Client: The target is the RNA-binding protein Hfq from Nitrospirota: MGNTEHKLQDMYLNYVRKEKIPVTVFLINGTRLKGVIKGFDKFVVLLKNDVQQLVYKHAISTISPEKDVHIKFEEPEG

The starting nanobody, numbered sequentially along its chain, is: QVQLQESGGGLVQAGGSLRLSCAASGRTSSILMLGWFRQAPGKEREFVATILWSVDLTYYTDSVKGRFTISRDNAKNTVYLQMNSLKPDDTAVYYCAAARGFPTKLSIPGLWNYWGQGTQVTVSS

Predicted structure:
């Protein structure tokens, strides 16, 4: 994973964490975990619903928002 | 339901340029990311570039970095791939793809939800 790729992932994860967007975390084994991301680092994501789970990124296939989102960062006026 | 339609493929000489377009329609508000993959004969479909939908953030595979530029026209729900300094190794069918969620490995085609039909790019030497 290159420097730019991990930056893109970090910006997405930080957005959904800050906005408390509910996500579905799809694992490579087919399991689906739902919750809000409470934190993350290079190796793990902390996911909260009724319980708090530490999920290793290498076990995750996709992190999907549960509703439509338009991520706001600094967008140039068109 | 989202539909993706590519255009702009063709034959071009080595060193030349080509611009691909991908128009998205349907429930485009569900799209988190748009990107491009390519598949050369006898090879696996490989990741080329992506843009995060509403933020001007991009990522490119190493072999195209500095030569290809992905961009988005917000008003037209269209993503472009400007391909400069083309090489014969860039010859492939190029596919537009869209994802509703963030794939932790961008290179895995199965993690992308919607696909166009592909457009052929042939670079002659």
């Amino acid at each position: 994973m290159g420097n730019t790729e991990h930056k893109l992932q970090d910006m997405y994860l930080n957005y959904v964490r800050k906005e408390k967007i509910p996500v579905t975390v799809f694992l490579i084994n087919g399991t689906r975990l739902k919750g809000v991301i409470k934190g993350f680092d290079k190796f793990v994501v902390l996911l909260k619903n009724d319980v708090q789970q530490l999920v290793y990124k290498h076990a995750i296939s996709t992190i999907s928002p549960e509703k439509d989102v338009h991520i706001k960062f600094e967008e140039p006026e068109g | 339901q989202v539909q993706l339609q590519e255009s702009g493929g063709g034959l071009v000489q080595a060193g030349g340029s080509l611009r691909l377009s991908c128009a998205a329609s349907g429930r485009t508000s569900s799209i988190l990311m748009l990107g491009w993959f390519r598949q050369a004969p006898g090879k696996e479909r490989e990741f080329v570039a992506t843009i995060l939908w509403s933020v001007d953030l991009t990522y490119y595979t190493d072999s195209v970095k500095g030569r290809f530029t992905i961009s988005r026209d917000n008003a037209k729900n269209t993503v472009y791939l400007q391909m400069n300094s083309l090489k014969p190794d860039d010859t492939a069918v190029y596919y537009c793809a869209a994802a509703r969620g963030f794939p932790t490995k961008l290179s895995i085609p199965g993690l992308w939800n919607y696909w166009g039909q592909g457009t052929q790019v042939t670079v002659s030497s």

Consultant: Every structure and every effect on binding discussed here is a computed prediction, not a measurement.

Client: Is L32F in the binder tolerated without loss of affinity?

Consultant: No, predicted affinity falls sharply, so the starting design remains the parent. Leu32 in CDR1 rests against the target's Tyr12 and Ile71. With phenylalanine there, no reliable binding arrangement emerges. The ring is still hydrophobic, but it may be too bulky or rigid for the space leucine fills.

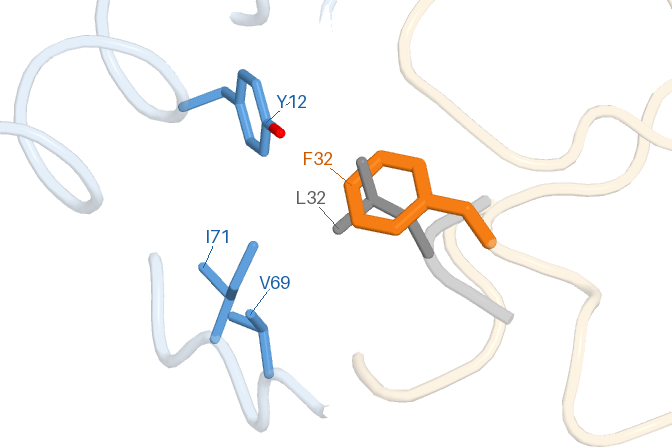
L32F is shown with the old side chain in gray, the new one in orange, and target residues Tyr12, Val69 and Ile71 in blue. Dashes in these pictures mark polar contacts in a single prediction; the description keeps to bonds found in a majority of the models.

Client: Does R100K disrupt the binder's association with the target?

Consultant: No, predicted association is essentially unaffected, and the parent stays. Arg100 in CDR3 only grazes the target's Pro65, and lysine does the same, although the binder shifts its position on the target. The mutation keeps the positive charge, and arginine has no close contact to lose.

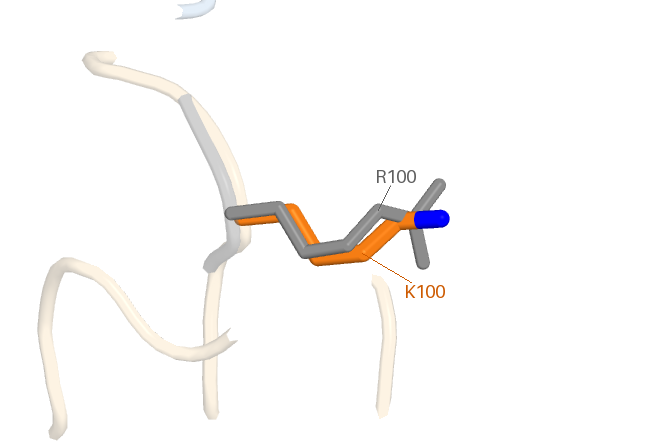
R100K is shown with no target residue near enough to be drawn.

Client: I'm tempted to drop T104Y from the panel. Would that mean missing a better binder?

Consultant: No, drop it; predicted binding declines. Thr104 in CDR3 hydrogen-bonds to the backbone of the target's Ile60 and Ser61. Tyrosine keeps the backbone-to-backbone bond with Ser61 and spreads across the target's Gln9, Leu13, Lys57, Ile60 and Ile63, but gives up threonine's side-chain bonds. Elsewhere, the binder's Leu32 and Ser54 lose their hold on the target's Ile71. The added packing apparently does not repay those losses.

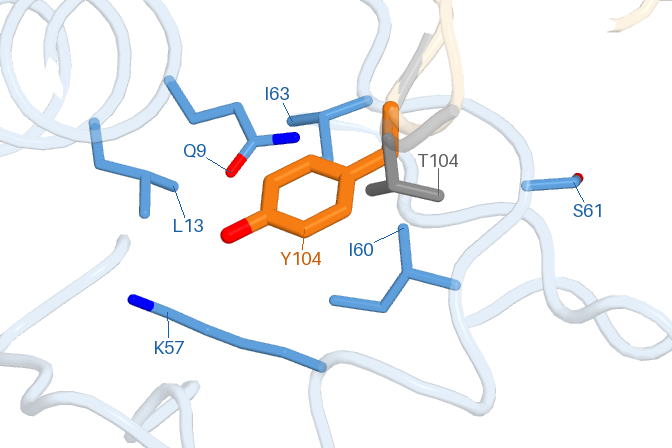
T104Y is shown among target residues Gln9, Leu13, Lys57, Ile60, Ser61 and Ile63.

Client: With L111K, would the binder hold onto the target more firmly?

Consultant: No, it is expected to hold less firmly. Leu111 in CDR3 lies against Ser61 on a target strand, whereas lysine only skims Ser61 and Thr62. The hydrogen bond from the binder's Ser54 to the target's Ile71 also disappears. A charged, flexible chain probably prefers solvent to lying on this strand, and leucine stays.

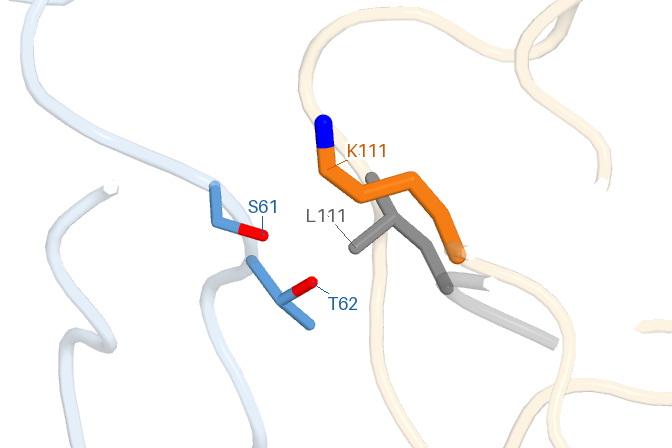
L111K is shown beside the target's Ser61 and Thr62.

Client: Where does the L32K variant stand relative to the parent in binding the target?

Consultant: Far behind, in the prediction. Leucine's packing with the target's Tyr12 and Ile71 gives way to a complex too uncertain to describe. Burying a charge between those residues is likely costly. Together with the phenylalanine variant, this suggests that the site needs both leucine's nonpolar character and its shape.

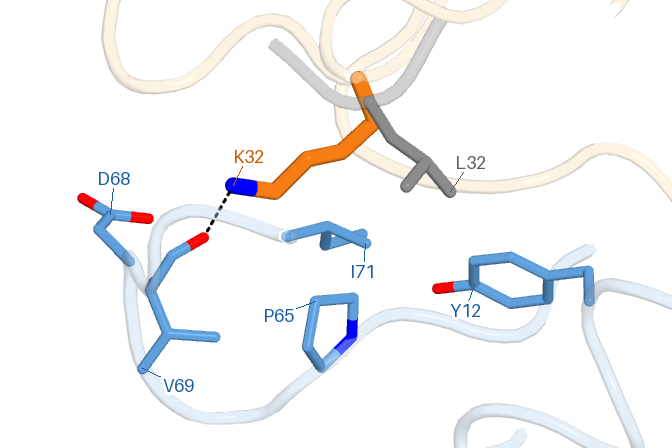
L32K is shown with target residues Tyr12, Pro65, Asp68, Val69 and Ile71.

Client: Can the binder take G101R without losing affinity?

Consultant: No, the predicted loss is large. Gly101 in CDR3 sits lightly against the target's Ile63, Ser64 and Pro65, and the arginine variant cannot be placed on the target with confidence. A plausible reading is that the loop runs too close to this strand to admit a long side chain.

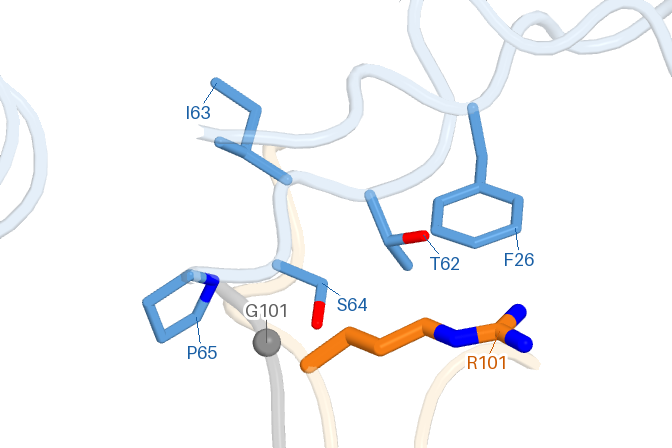
G101R is shown near the target's Phe26 and its stretch from Thr62 to Pro65.

Client: Does F102Y disrupt the association?

Consultant: No, predicted association improves, and this variant becomes the parent. Phe102 in CDR3 nestles against Leu8, Gln9 and Tyr12 on the target's helix, while its backbone pairs with that of the target's Ile63. Tyrosine preserves all of this and adds a hydrogen bond to the Gln9 backbone. The gain may come from giving the new hydroxyl a partner without disturbing the ring.

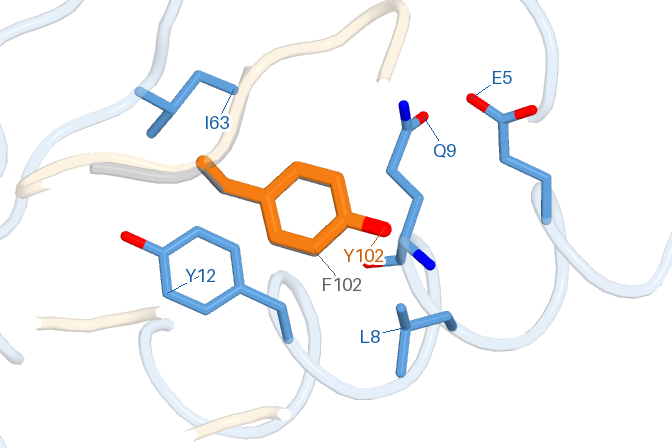
F102Y is shown with the target's Glu5, Leu8, Gln9, Tyr12 and Ile63.

Client: If I leave out R27I, do I miss a better binder?

Consultant: No, leave it out; modelled binding declines steeply. Arg27 in CDR1 forms a salt bridge with Asp68 in a target loop. Isoleucine is shorter and uncharged, and finds no lasting contact with the target. That points to the charge pair as an important anchor.

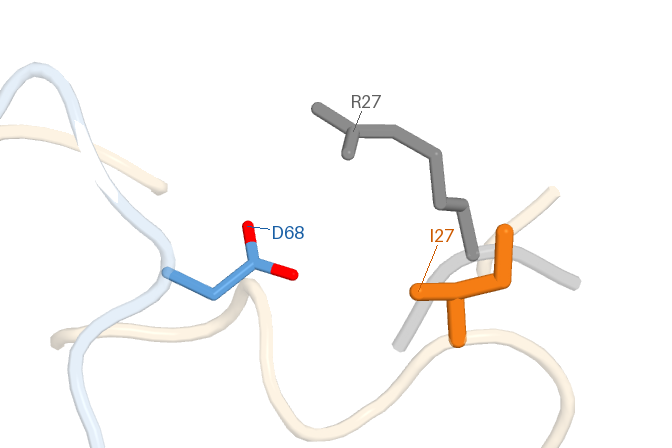
R27I is shown with the target's Asp68.

Client: Would G101S give the binder a firmer hold?

Consultant: No, a far weaker one is predicted. Where glycine brushes the target's Ile63, Ser64 and Pro65, serine leaves no trustworthy model of the complex. Since even a small side chain fails, arginine's size and charge cannot be the whole explanation. The position may have no room for any side chain, or may need a backbone conformation that only glycine adopts easily.

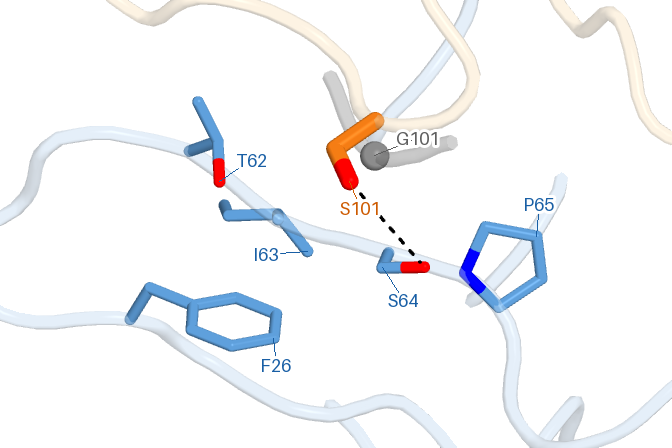
G101S is shown alongside target residues Phe26, Thr62, Ile63, Ser64 and Pro65.

Client: How does Y102D compare with the parent?

Consultant: It falls far behind in predicted binding. Tyr102 covers the target's Leu8, Gln9 and Tyr12, and with aspartate the binder has no dependable placement. The mutation removes the ring and brings a negative charge to a largely nonpolar patch, and either change could account for the loss.

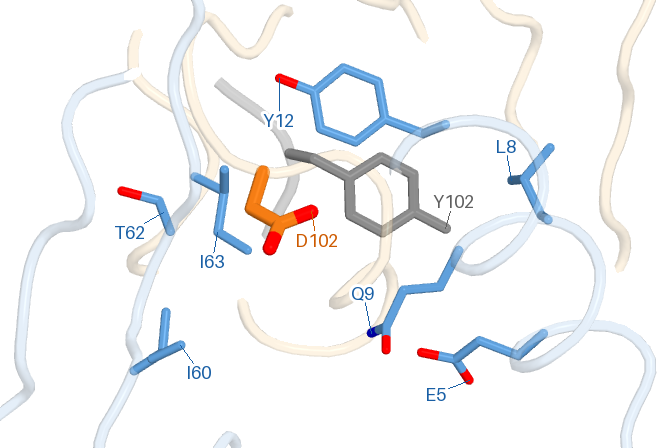
Y102D is laid onto the parent's pose, with target residues including Leu8, Gln9, Tyr12 and Ile63.

Client: Is S29K tolerated without loss of affinity?

Consultant: Yes, computed affinity is about unchanged, and the parent keeps serine. Ser29 in CDR1 hydrogen-bonds to the target's Asp68, while lysine makes only glancing contact with Asp68 and Val69. The hydrogen bond seems dispensable, and placing a positive charge near an aspartate does not guarantee a salt bridge.

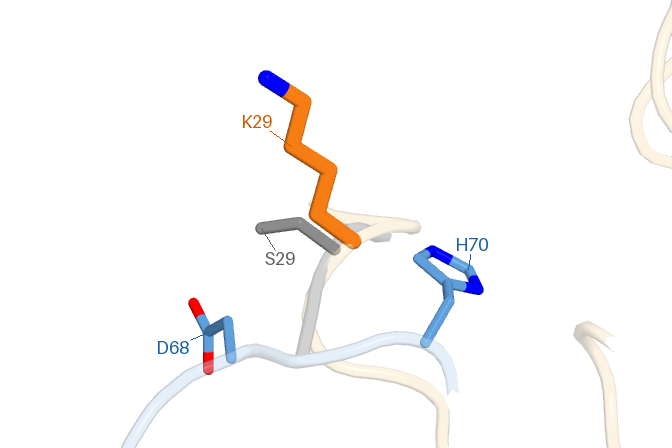
S29K is shown near the target's Asp68 and His70.

Client: Does T104Q interfere with association?

Consultant: Yes, predicted association weakens. Glutamine keeps the packing with the target's Ile60 and the backbone pairing with Ser61, but its side chain bonds to the backbone of the target's Lys57 instead of Ile60 and Ser61. The parent's backbone bond to the target's Gln9 goes too. As with tyrosine, the likely lesson is that threonine holds its hydroxyl at a distance that longer side chains overshoot.

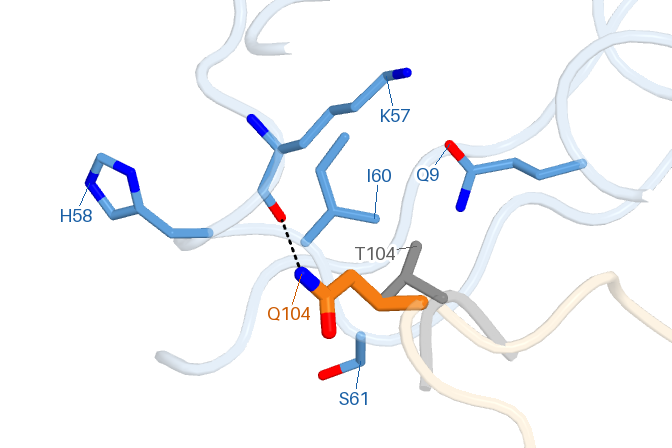
T104Q is shown with target residues Gln9, Lys57, His58, Ile60 and Ser61.

Client: Would dropping S29R cost me a better binder?

Consultant: No, it is predicted to bind about the same, so serine stays. Arginine trades the hydrogen bond to the target's Asp68 for faint contact with Asp68 and His70. Both long, basic side chains are accepted without benefit, which suggests a position at the open edge of the interface.

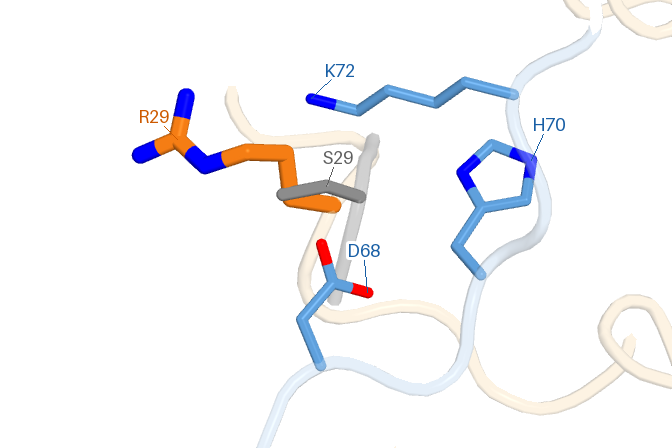
S29R is shown with the target's Asp68, His70 and Lys72.

Client: Would the binder grip more firmly with S54W?

Consultant: No, less firmly, according to the prediction. In the parent, Ser54 in CDR2 fits against the target's His70 and Ile71 and hydrogen-bonds to the Ile71 backbone. Tryptophan loses that bond and, for all its size, scarcely reaches Ile71. A small polar side chain seems better able to approach this loop.

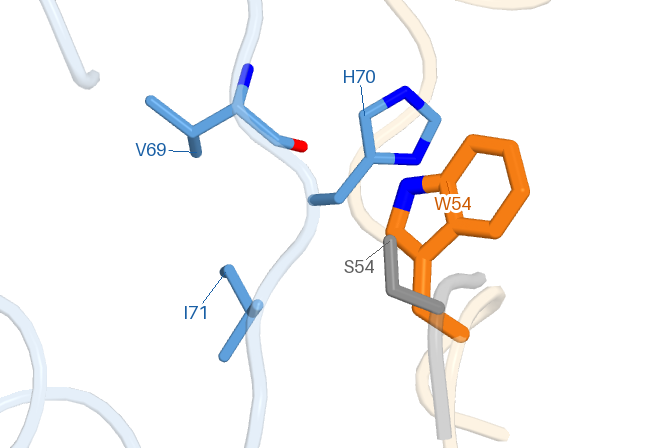
S54W is shown beside target residues Val69, His70 and Ile71.

Client: Where does L52F stand against the parent?

Consultant: Ahead in predicted binding, so it is carried forward along with F102Y. Leu52 in CDR2 contacts only the target's Leu8. Phenylalanine keeps that contact and extends to Tyr12 and Ile71, linking the target's helix and loop. The ring probably fills spare hydrophobic space, which the same substitution at binder position 32 apparently does not find.

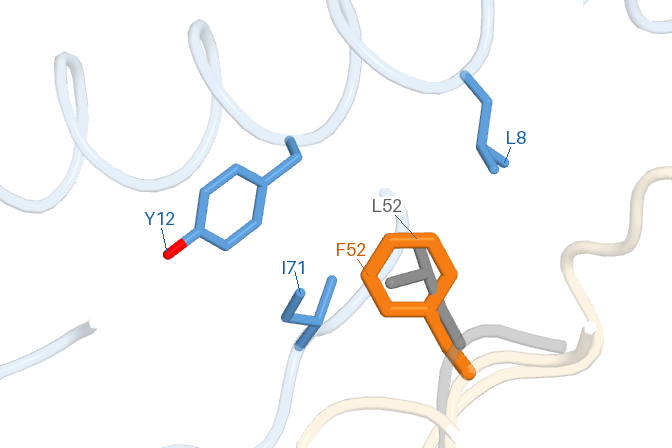
L52F is shown with the target's Leu8, Tyr12 and Ile71.

Client: Is affinity preserved with L57V?

Consultant: Yes, and predicted affinity even improves, making this variant the parent. Leu57 in CDR2 leans on the target's Leu8 and Met11, while valine keeps Met11 and exchanges Leu8 for Phe73. The shorter side chain may fit better now that the binder carries Phe52, though the mutation is not tested without it.

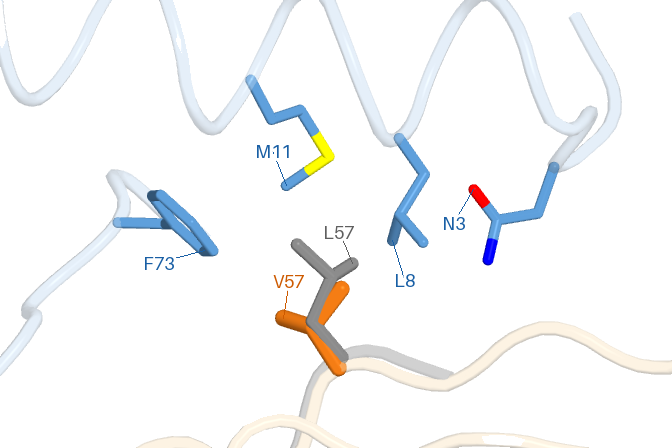
L57V is shown among target residues Asn3, Leu8, Met11 and Phe73.

Client: Does the reversion Y102F disrupt association?

Consultant: No, modelled association is about the same, and tyrosine stays. Phenylalanine loses the hydrogen bond to the target's Gln9 backbone but retains the helix packing and the backbone pairing with Ile63. Meanwhile, the binder's Val57 and Tyr59 gain contact with the target's Leu8, which may compensate. The ring therefore looks essential, while the hydroxyl's value seems to depend on the surrounding residues.

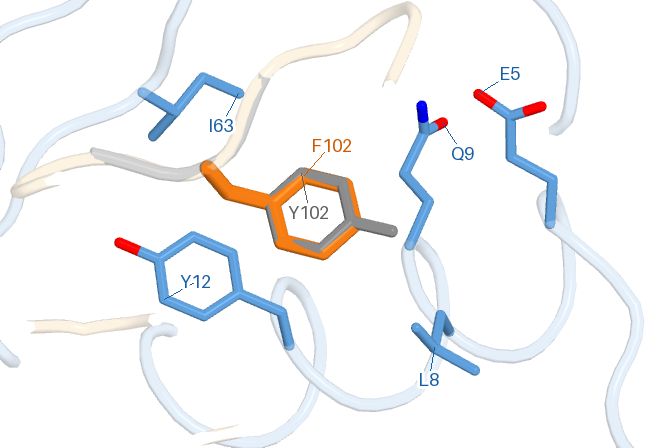
Y102F is shown with target residues Glu5, Leu8, Gln9, Tyr12 and Ile63.

Client: Would I miss a better binder by skipping S30H?

Consultant: No, skip it; binding is expected to decline. Serine and histidine at this CDR1 position both make only marginal contact with the target's Asp68. However, the variant loses the salt bridge between the binder's Arg27 and Asp68. The harm is probably indirect, and it agrees with the cost of R27I.

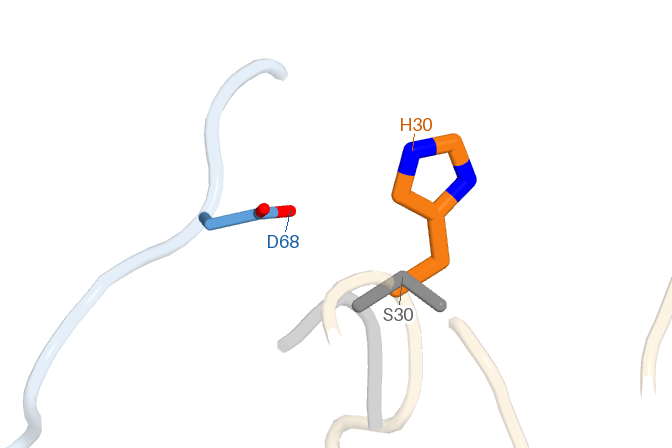
S30H is shown near the target's Asp68.

Client: Which design comes out best overall?

Consultant: The one carrying L52F, L57V and F102Y. It is predicted to bind far better than the starting design, and its interface is modelled with confidence. Its sequence is: QVQLQESGGGLVQAGGSLRLSCAASGRTSSILMLGWFRQAPGKEREFVATIFWSVDVTYYTDSVKGRFTISRDNAKNTVYLQMNSLKPDDTAVYYCAAARGYPTKLSIPGLWNYWGQGTQVTVSS

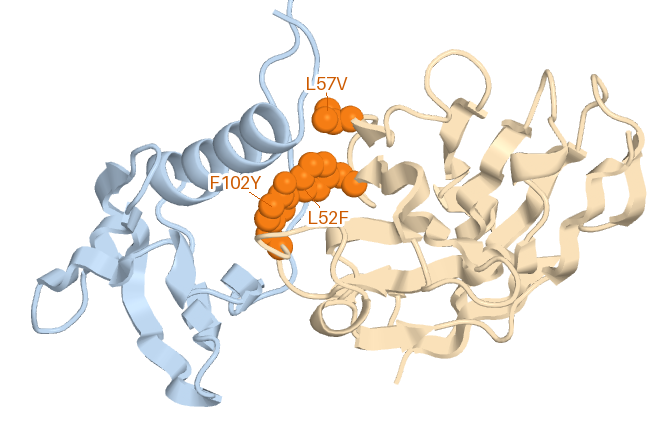
The final complex is shown with the target in pale blue, the binder in pale orange, and the side chains that differ from the start as orange spheres.

Client: What does this target want from a binder?

Consultant: The predictions favor well-fitted hydrophobic cover for the target's Leu8, Met11, Tyr12, Ile71 and Phe73. On the binder, that means an aromatic ring at 102, phenylalanine at 52, a compact valine at 57 and leucine at 32. They also favor specific polar anchors: the binder's Arg27 paired with the target's Asp68, and the small hydroxyl side chains of its Ser54 and Thr104 bonded to target backbone. Along the target's strand, the binder does best keeping Gly101 and Leu111.

They disfavor charged replacements at binder positions 32, 102 and 111, extra bulk at 32, 54 and 104, a side chain at 101, and changes such as S30H that cost the salt bridge. Basic residues at 29 and lysine at 100 are tolerated but bring no predicted gain.